# An antibody Fv against a KTSC domain-containing protein

The target is a KTSC domain-containing protein from Bacillaceae, and the sequence used here may represent a single domain of it.

Target sequence: MQLQAINSSKIEAVGYDNNGMILRLKFKYITCDYYEVPSEVYRNFMAASSKNGYFTKHIKNSYRYCIV

The site considered here consists mostly of strands and loops. The strands supply aromatic and nonpolar residues, among them F27, I30, C32, Y65, C66 and I67. The loops add tyrosines and basic residues, including K10, K28, Y29, K60, Y63 and R64.

The binder is an antibody Fv with these starting sequences: VH: EVQLVQSGAEVKKPGSSVKVSCKASGGSFYYSEDNWVRQAPGQGLEWMGGILLLLGTINYAQKFQGRVTITADESTSTAYMELSSLRSEDTAVYFCARWEYSEDQHEEIWGQGTMVTVSS VL: QSVLTQPPSASGTPGLRVTISCSGSSSKGRLGGFNWYQHLPGTAPKLLIHSDKKRASGVPDRFSGSKSGTSASLAISGLQSEDEADYYCAAYDIKGNTTVFGGGTKLTVL

Backbone model:
Amino acid sequence: MQLQAINSSKIEAVGYDNNGMILRLKFKYITCDYYEVPSEVYRNFMAASSKNGYFTKHIKNSYRYCIV
Amino acid sequence: EVQLVQSGAEVKKPGSSVKVSCKASGGSFYYSEDNWVRQAPGQGLEWMGGILLLLGTINYAQKFQGRVTITADESTSTAYMELSSLRSEDTAVYFCARWEYSEDQHEEIWGQGTMVTVSS
Amino acid sequence: QSVLTQPPSASGTPGLRVTISCSGSSSKGRLGGFNWYQHLPGTAPKLLIHSDKKRASGVPDRFSGSKSGTSASLAISGLQSEDEADYYCAAYDIKGNTTVFGGGTKLTVL
Repeated sequence: MQLQAINSSKIEAVGYDNNGMILRLKFKYITCDYYEVPSEVYRNFMAASSKNGYFTKHIKNSYRYCIV
Repeated sequence: EVQLVQSGAEVKKPGSSVKVSCKASGGSFYYSEDNWVRQAPGQGLEWMGGILLLLGTINYAQKFQGRVTITADESTSTAYMELSSLRSEDTAVYFCARWEYSEDQHEEIWGQGTMVTVSS
Repeated sequence: QSVLTQPPSASGTPGLRVTISCSGSSSKGRLGGFNWYQHLPGTAPKLLIHSDKKRASGVPDRFSGSKSGTSASLAISGLQSEDEADYYCAAYDIKGNTTVFGGGTKLTVL
């Protein structure tokens, strides 16, 4: 999965696999895969003015994850 | 070198609650995963739950869901585990354990354990 | 719900090799990263192996871990009397975001 660098205080990069519905978020020392994430959520995350705010409100507690 | 120091032993009555603290002497508290594990007399190790501050996620073993509350205070580098509605079966040594995420390999660090005795 | 099954006891001879098994039963989930712990009563557990086969800092290379499917194995070569202890496997249950310990294996060095 290709990661795209983003401008955020906590999230360094993001990737999305449409076929697997996997959102990958890279933080400073860990990378997390979030499962069963709709593509609309990815698009809204990318469009959000605050990536950290969107993550906290809509992603953090809404999807299963694994540290990879 | 990081050390975890837990609060002292406690004797509790059935039906009460206990709150065990686990203070870290250093390390990256924000990039750390703190886990709580207990061992009752004659029994094996049992995971109770854990917290990862970076993600703000808290996970509990199903057996303890509804009775255990795990919290953390980043400003004091202290994690807490509270177990309510205590019964004699909750008599055990309670450990905190920390895995620190970093570029370099770090040891998983264990507190010294806190004996909690539940008796009438 | 995932369960990790270990033999309740094992024995080995000084200088030889012993293997401790950990069989995972995963009805609806996946098991990730196996850890192995050495535990001497009255002390905190000590991490030996993490991420299936990576030795923790300061752990001698006579300790090794391996994984096959949902099962894991700890091997101890050059067995020494101080290796007499309780050994636990643990794994991450991805579906539940929880950690599961095996029941433990008491190793006797004869």

Residues are numbered sequentially along each chain rather than by an antibody convention. Every structure and every effect on binding described here is computed, not measured. Each variant is compared with the parent, meaning the best design up to that point. The first parent is the starting Fv, which cannot be placed on the target with confidence.

## The tip of CDR-H2

With heavy-chain L55F, the Fv is predicted to bind the target about as readily as before. The mutation exchanges a branched aliphatic side chain for a larger aromatic one while keeping the position nonpolar. Neither version has a dependable pose, so there are no contacts to compare, and the leucine stays.

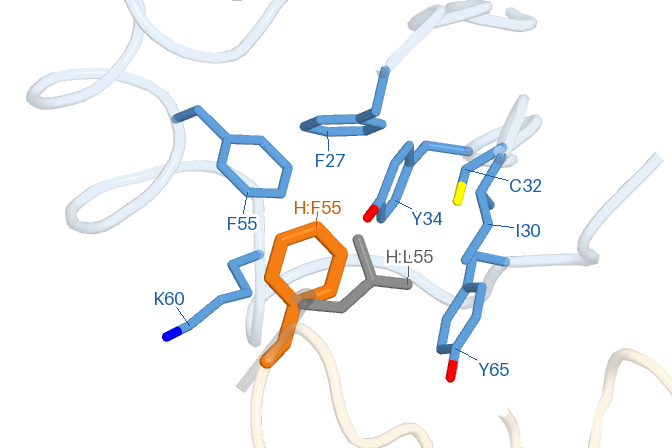
Heavy-chain L55F, with the old side chain in gray, the new one in orange, and target residues including F27, I30, C32 and Y65 in blue. Each close-up shows one of several predicted models, with close polar atoms joined by dashes; the text goes by what most predictions agree on, which may be fewer bonds.

For the heavy-chain G56S variant, binding is expected to be on par with the parent's. Serine adds a small polar side chain to the loop, and in the model it rests against target K60. The parent offers no reliable pose for comparison. The contact brings no evident advantage, and the mutation is not carried forward.

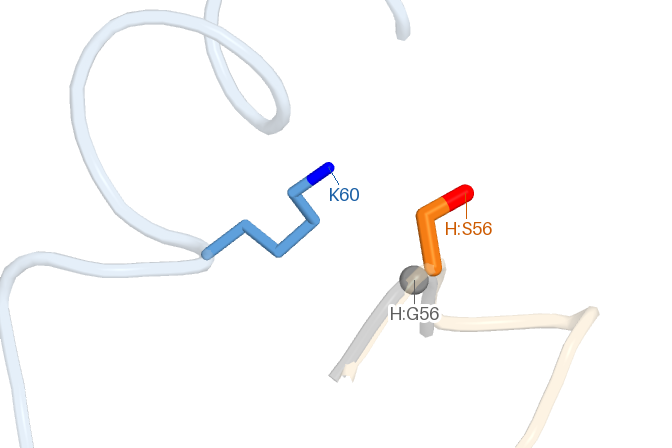
Heavy-chain G56S beside target K60.

## The light chain and the target's C-terminal strand

The predicted effect of light-chain Y92W on binding is a large improvement. With tyrosine at this CDR-L3 position, the placement of the Fv is uncertain. Tryptophan lies against target Y65 and C66 and forms a hydrogen bond to the backbone of Y65.

An indole combines a broad nonpolar face with an NH donor, so it can cover a strand's surface while pairing with an exposed carbonyl. That combination plausibly anchors the Fv in a way that tyrosine, with a smaller ring and a differently placed donor, does not. This variant becomes the parent.

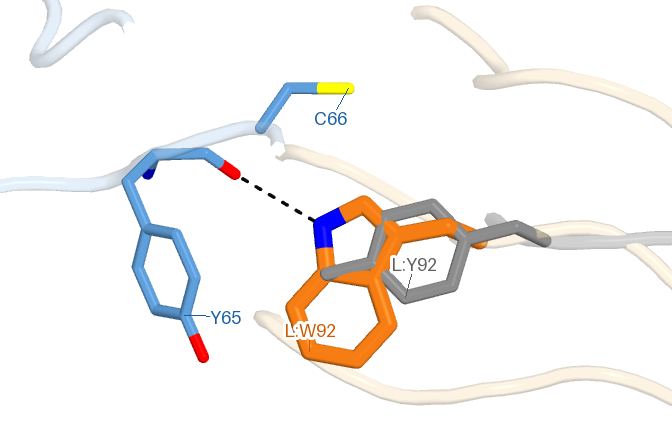
Light-chain Y92W with target Y65 and C66.

Under light-chain G32H, modelled affinity goes up. The glycine, in CDR-L1, only grazes target C66, whereas histidine packs against it and hydrogen-bonds to the backbone of target I67. Elsewhere, light-chain N97 gains a hydrogen bond to the backbone of target Y63. The imidazole appears to repeat the tryptophan's chemistry farther along the strand, with a ring that both covers surface and engages the main chain. The histidine is kept in the new parent.

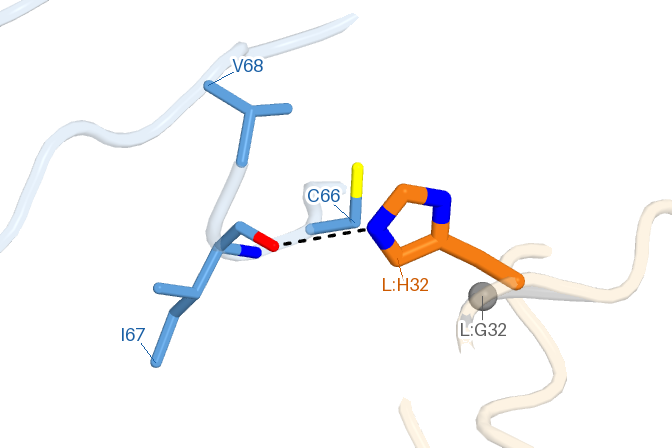
Light-chain G32H with target C66, I67 and V68.

## The heavy-chain loops around target Y29 and I30

The heavy-chain L52F mutant looks like an improvement in predicted binding. Leucine at this CDR-H2 position makes only marginal contact with target I30 and I67, while phenylalanine packs against both. Its neighbours also gain: heavy-chain L55 now meets target Y65 and I67, and heavy-chain T57 hydrogen-bonds to target Y65.

The larger ring probably fills space that leucine leaves open over the isoleucines, helping the rest of the loop to settle. The mutation joins light-chain Y92W and G32H in the parent.

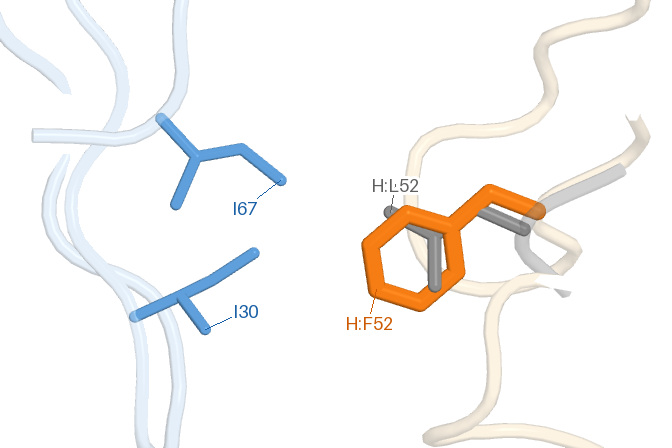
Heavy-chain L52F with target I30 and I67.

Carrying heavy-chain Y31I, the Fv is predicted to bind less readily. The parent's tyrosine, in CDR-H1, lies against target K28 and Y29, but isoleucine keeps only the Y29 contact. A new contact between light-chain H32 and target V68 does not make up the difference. A flat aromatic ring can lie along the methylene groups of a lysine, and the shorter, branched isoleucine probably lacks the reach to do so here. The tyrosine is retained.

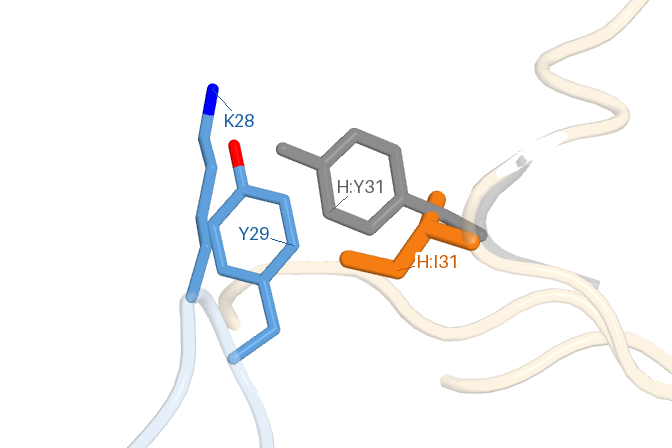
Heavy-chain Y31I with target K28 and Y29.

For heavy-chain S102G, in CDR-H3, expected binding is level with the parent's. Serine and glycine alike only brush target Y29. The hydroxyl therefore seems to contribute little to recognition, and the extra backbone freedom of glycine has no apparent cost. The parent is unchanged.

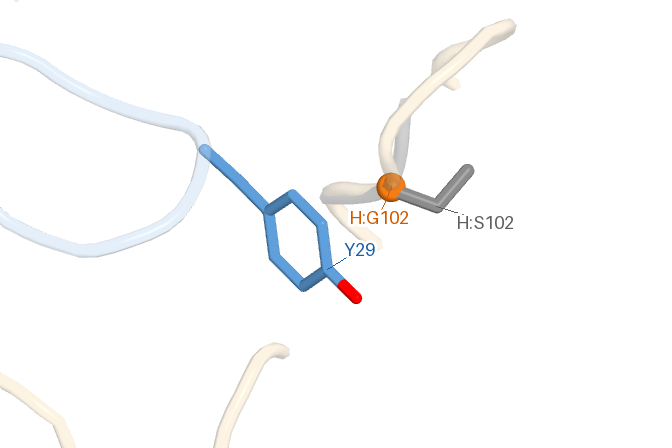
Heavy-chain S102G near target Y29.

The computed effect of heavy-chain L54S on binding is a large reduction. In the parent, this CDR-H2 leucine packs against target F27 and I30, and its backbone hydrogen-bonds to target K10. Serine retains only a glancing contact with K10. The loss spreads along the loop: heavy-chain L55 parts from target Y65 and I67, and heavy-chain T57 loses its hydrogen bond to target Y65.

A small hydroxyl is a poor replacement for leucine on a nonpolar patch. Since even the backbone hydrogen bond disappears, the leucine's packing probably holds the loop in position. The mutation is dropped.

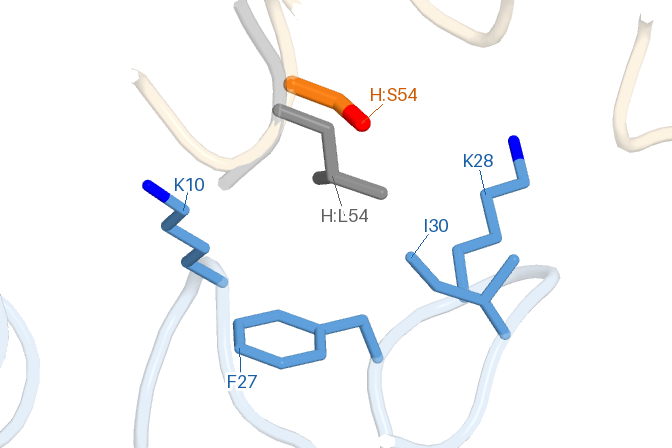
Heavy-chain L54S with target K10, F27, K28 and I30.

## CDR-L3 along target R64 to C66

Under light-chain W92G, predicted affinity falls sharply. Glycine makes no lasting contact with the target, giving up both the packing against Y65 and C66 and the hydrogen bond to the Y65 backbone. Light-chain K95 also loses its backbone hydrogen bond to target R64, while light-chain N97 loses its bond to the target Y63 backbone and its packing against R64. These wider losses suggest that the indole steadies much of CDR-L3. The parent keeps its tryptophan.

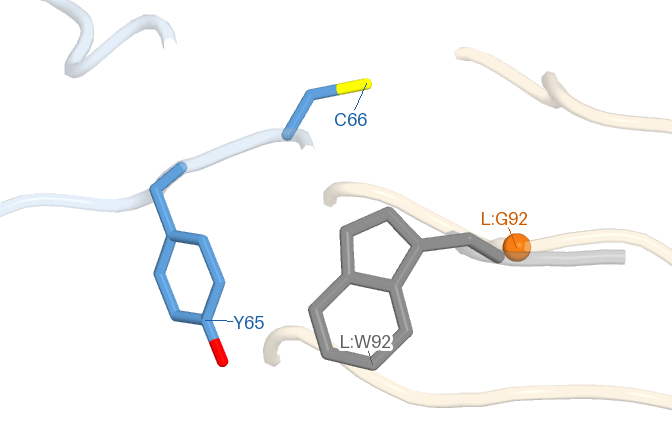
Light-chain W92G with target Y65 and C66.

The light-chain K95N mutant looks neither better nor worse in modelled binding. The lysine hydrogen-bonds to target R64 through its backbone, whereas asparagine scarcely reaches that residue. The contacts do not explain why this loss is tolerated, although the result suggests that a hydrogen bond seen in a model need not contribute much. The mutation is not adopted.

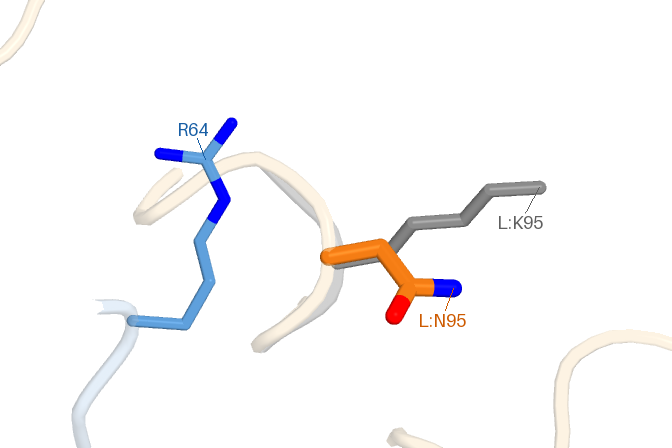
Light-chain K95N beside target R64.

## CDR-H3 and CDR-H1 beside the target's loops

With heavy-chain S102D, the Fv is expected to bind much as before. Aspartate, like serine, only skims target Y29, and its negative charge gains no salt bridge despite the basic residues around the site. Together with the glycine variant, this points to a peripheral position that accepts small side chains of differing chemistry. Serine stays.

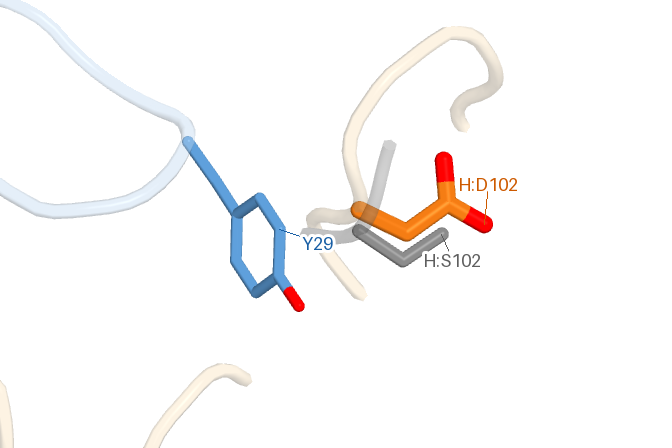
Heavy-chain S102D near target Y29.

For the heavy-chain Y30L variant, binding is expected to be weaker than the parent's. This CDR-H1 tyrosine makes only faint contact with target K10, and leucine has no persistent contact at all. So small a change at the interface does not readily account for the result. The ring may help to shape the loop, but that is conjecture. The mutation is set aside.

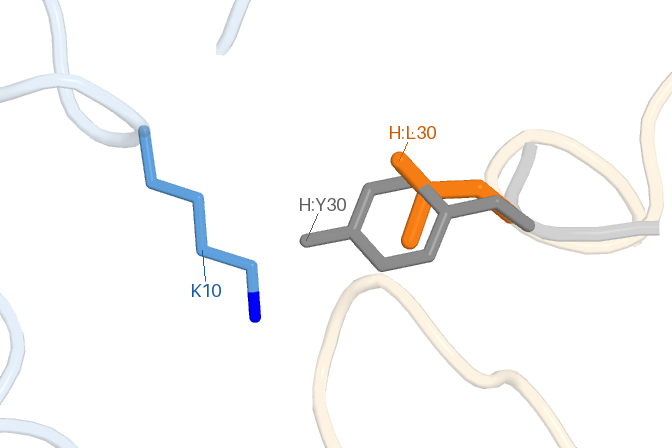
Heavy-chain Y30L near target K10.

Judged against the parent, the effect of heavy-chain Y31D is a reduction in predicted binding. Aspartate abandons the tyrosine's packing against target K28 and Y29 and finds no steady partner, even though K28 carries the opposite charge. Heavy-chain L54 gains packing against target K10, while heavy-chain L55 loses its contact with target Y65.

Both a nonpolar and an acidic replacement thus fall short at heavy-chain position 31, which suggests that the size and shape of the ring are what suit this target loop. The tyrosine remains.

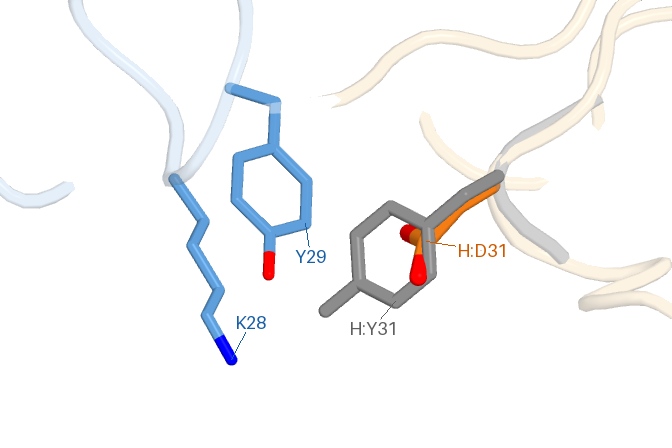
Heavy-chain Y31D with target K28 and Y29.

## CDR-L3 and CDR-H3 over the strands

Under light-chain W92V, computed affinity drops steeply. Valine still packs against target C66, but it neither covers Y65 nor offers a side-chain donor to its backbone. Across the interface, heavy-chain L55 loses contact with target I30 and I67, and heavy-chain T57 no longer packs against target Y65.

New contacts do appear. Heavy-chain H106 hydrogen-bonds to the target Y29 backbone, light-chain H32 meets target Y35, and light-chain K95 forms a salt bridge with target E36. They may reflect a shifted pose, and they do not compensate. Tyrosine, glycine and valine all compare poorly with tryptophan, consistent with a need for the indole's particular size and donor geometry. The valine is not kept.

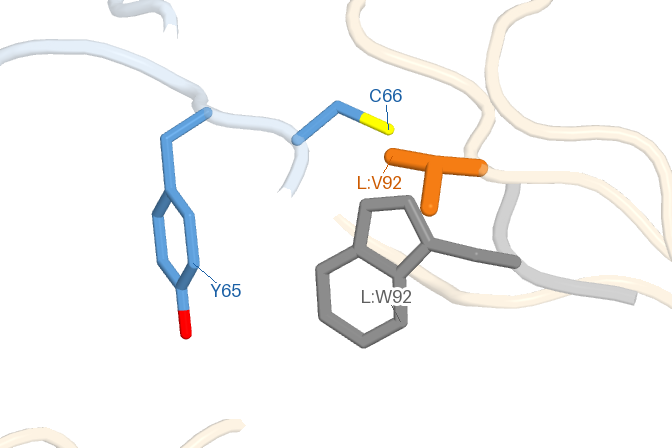
Light-chain W92V with target Y65 and C66.

The heavy-chain Y101D mutant looks like a large step backward in predicted binding. The parent's CDR-H3 tyrosine packs against target I30 and I67, the same isoleucines that heavy-chain F52 covers. With aspartate, the Fv can no longer be placed reliably, so no new contacts can be assigned. The likely cause is the loss of a broad ring, compounded by the cost of stripping water from a carboxylate beside a nonpolar surface. The parent stands.

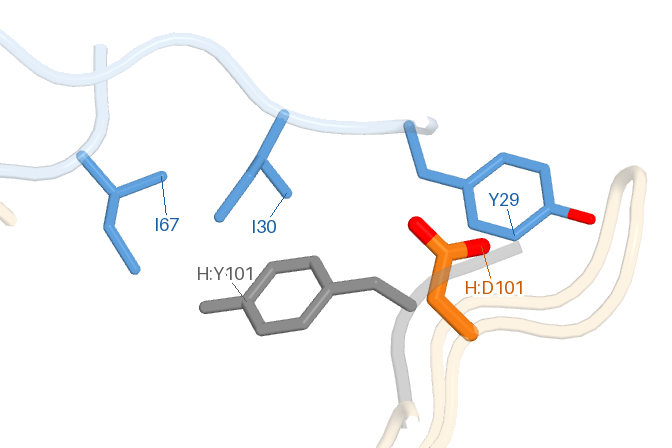
Heavy-chain Y101D laid onto the parent's pose, with target Y29, I30 and I67.

## The interface as a whole

The best design carries light-chain Y92W, light-chain G32H and heavy-chain L52F. It is predicted to bind far better than the starting Fv, and its interface is modelled with confidence.

Final sequences: VH: EVQLVQSGAEVKKPGSSVKVSCKASGGSFYYSEDNWVRQAPGQGLEWMGGIFLLLGTINYAQKFQGRVTITADESTSTAYMELSSLRSEDTAVYFCARWEYSEDQHEEIWGQGTMVTVSS VL: QSVLTQPPSASGTPGLRVTISCSGSSSKGRLHGFNWYQHLPGTAPKLLIHSDKKRASGVPDRFSGSKSGTSASLAISGLQSEDEADYYCAAWDIKGNTTVFGGGTKLTVL

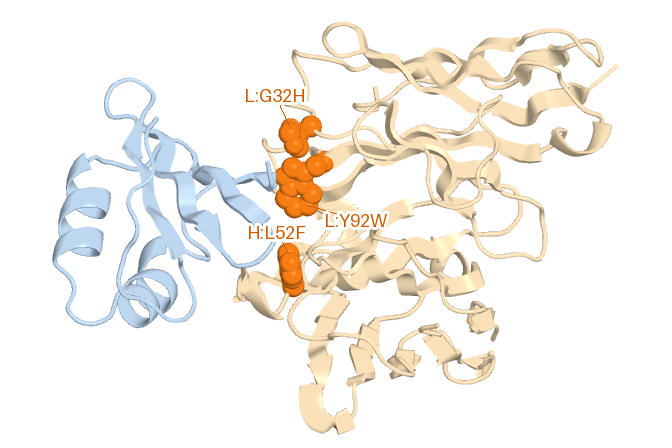
The whole final complex, with the target in pale blue, the Fv in pale orange, and the side chains that differ from the start as orange spheres.

On the light chain, the predictions favor rings that both pack against the target's Y65 to I67 strand and hydrogen-bond to its backbone. Tryptophan at position 92 matters most, with histidine at 32 extending the same kind of contact. Light-chain I94 and N97 add contacts around target R64, although neither is tested by mutation.

On the heavy chain, they favor nonpolar cover for target F27, I30 and I67, supplied by phenylalanine at 52, leucine at 54 and tyrosine at 101. Heavy-chain L55 shares this patch, while heavy-chain T57 and N59 hydrogen-bond to target Y65. Tyrosine is also preferred at heavy-chain 31, against target K28 and Y29, and for less clear reasons at heavy-chain 30. Heavy-chain 102 and light-chain 95 tolerate the replacements tried but gain nothing from them.

The changes to avoid, according to the predictions, are shrinking light-chain W92, placing small polar or acidic side chains on the nonpolar patch, and exchanging the CDR-H1 tyrosines for smaller, nonaromatic residues.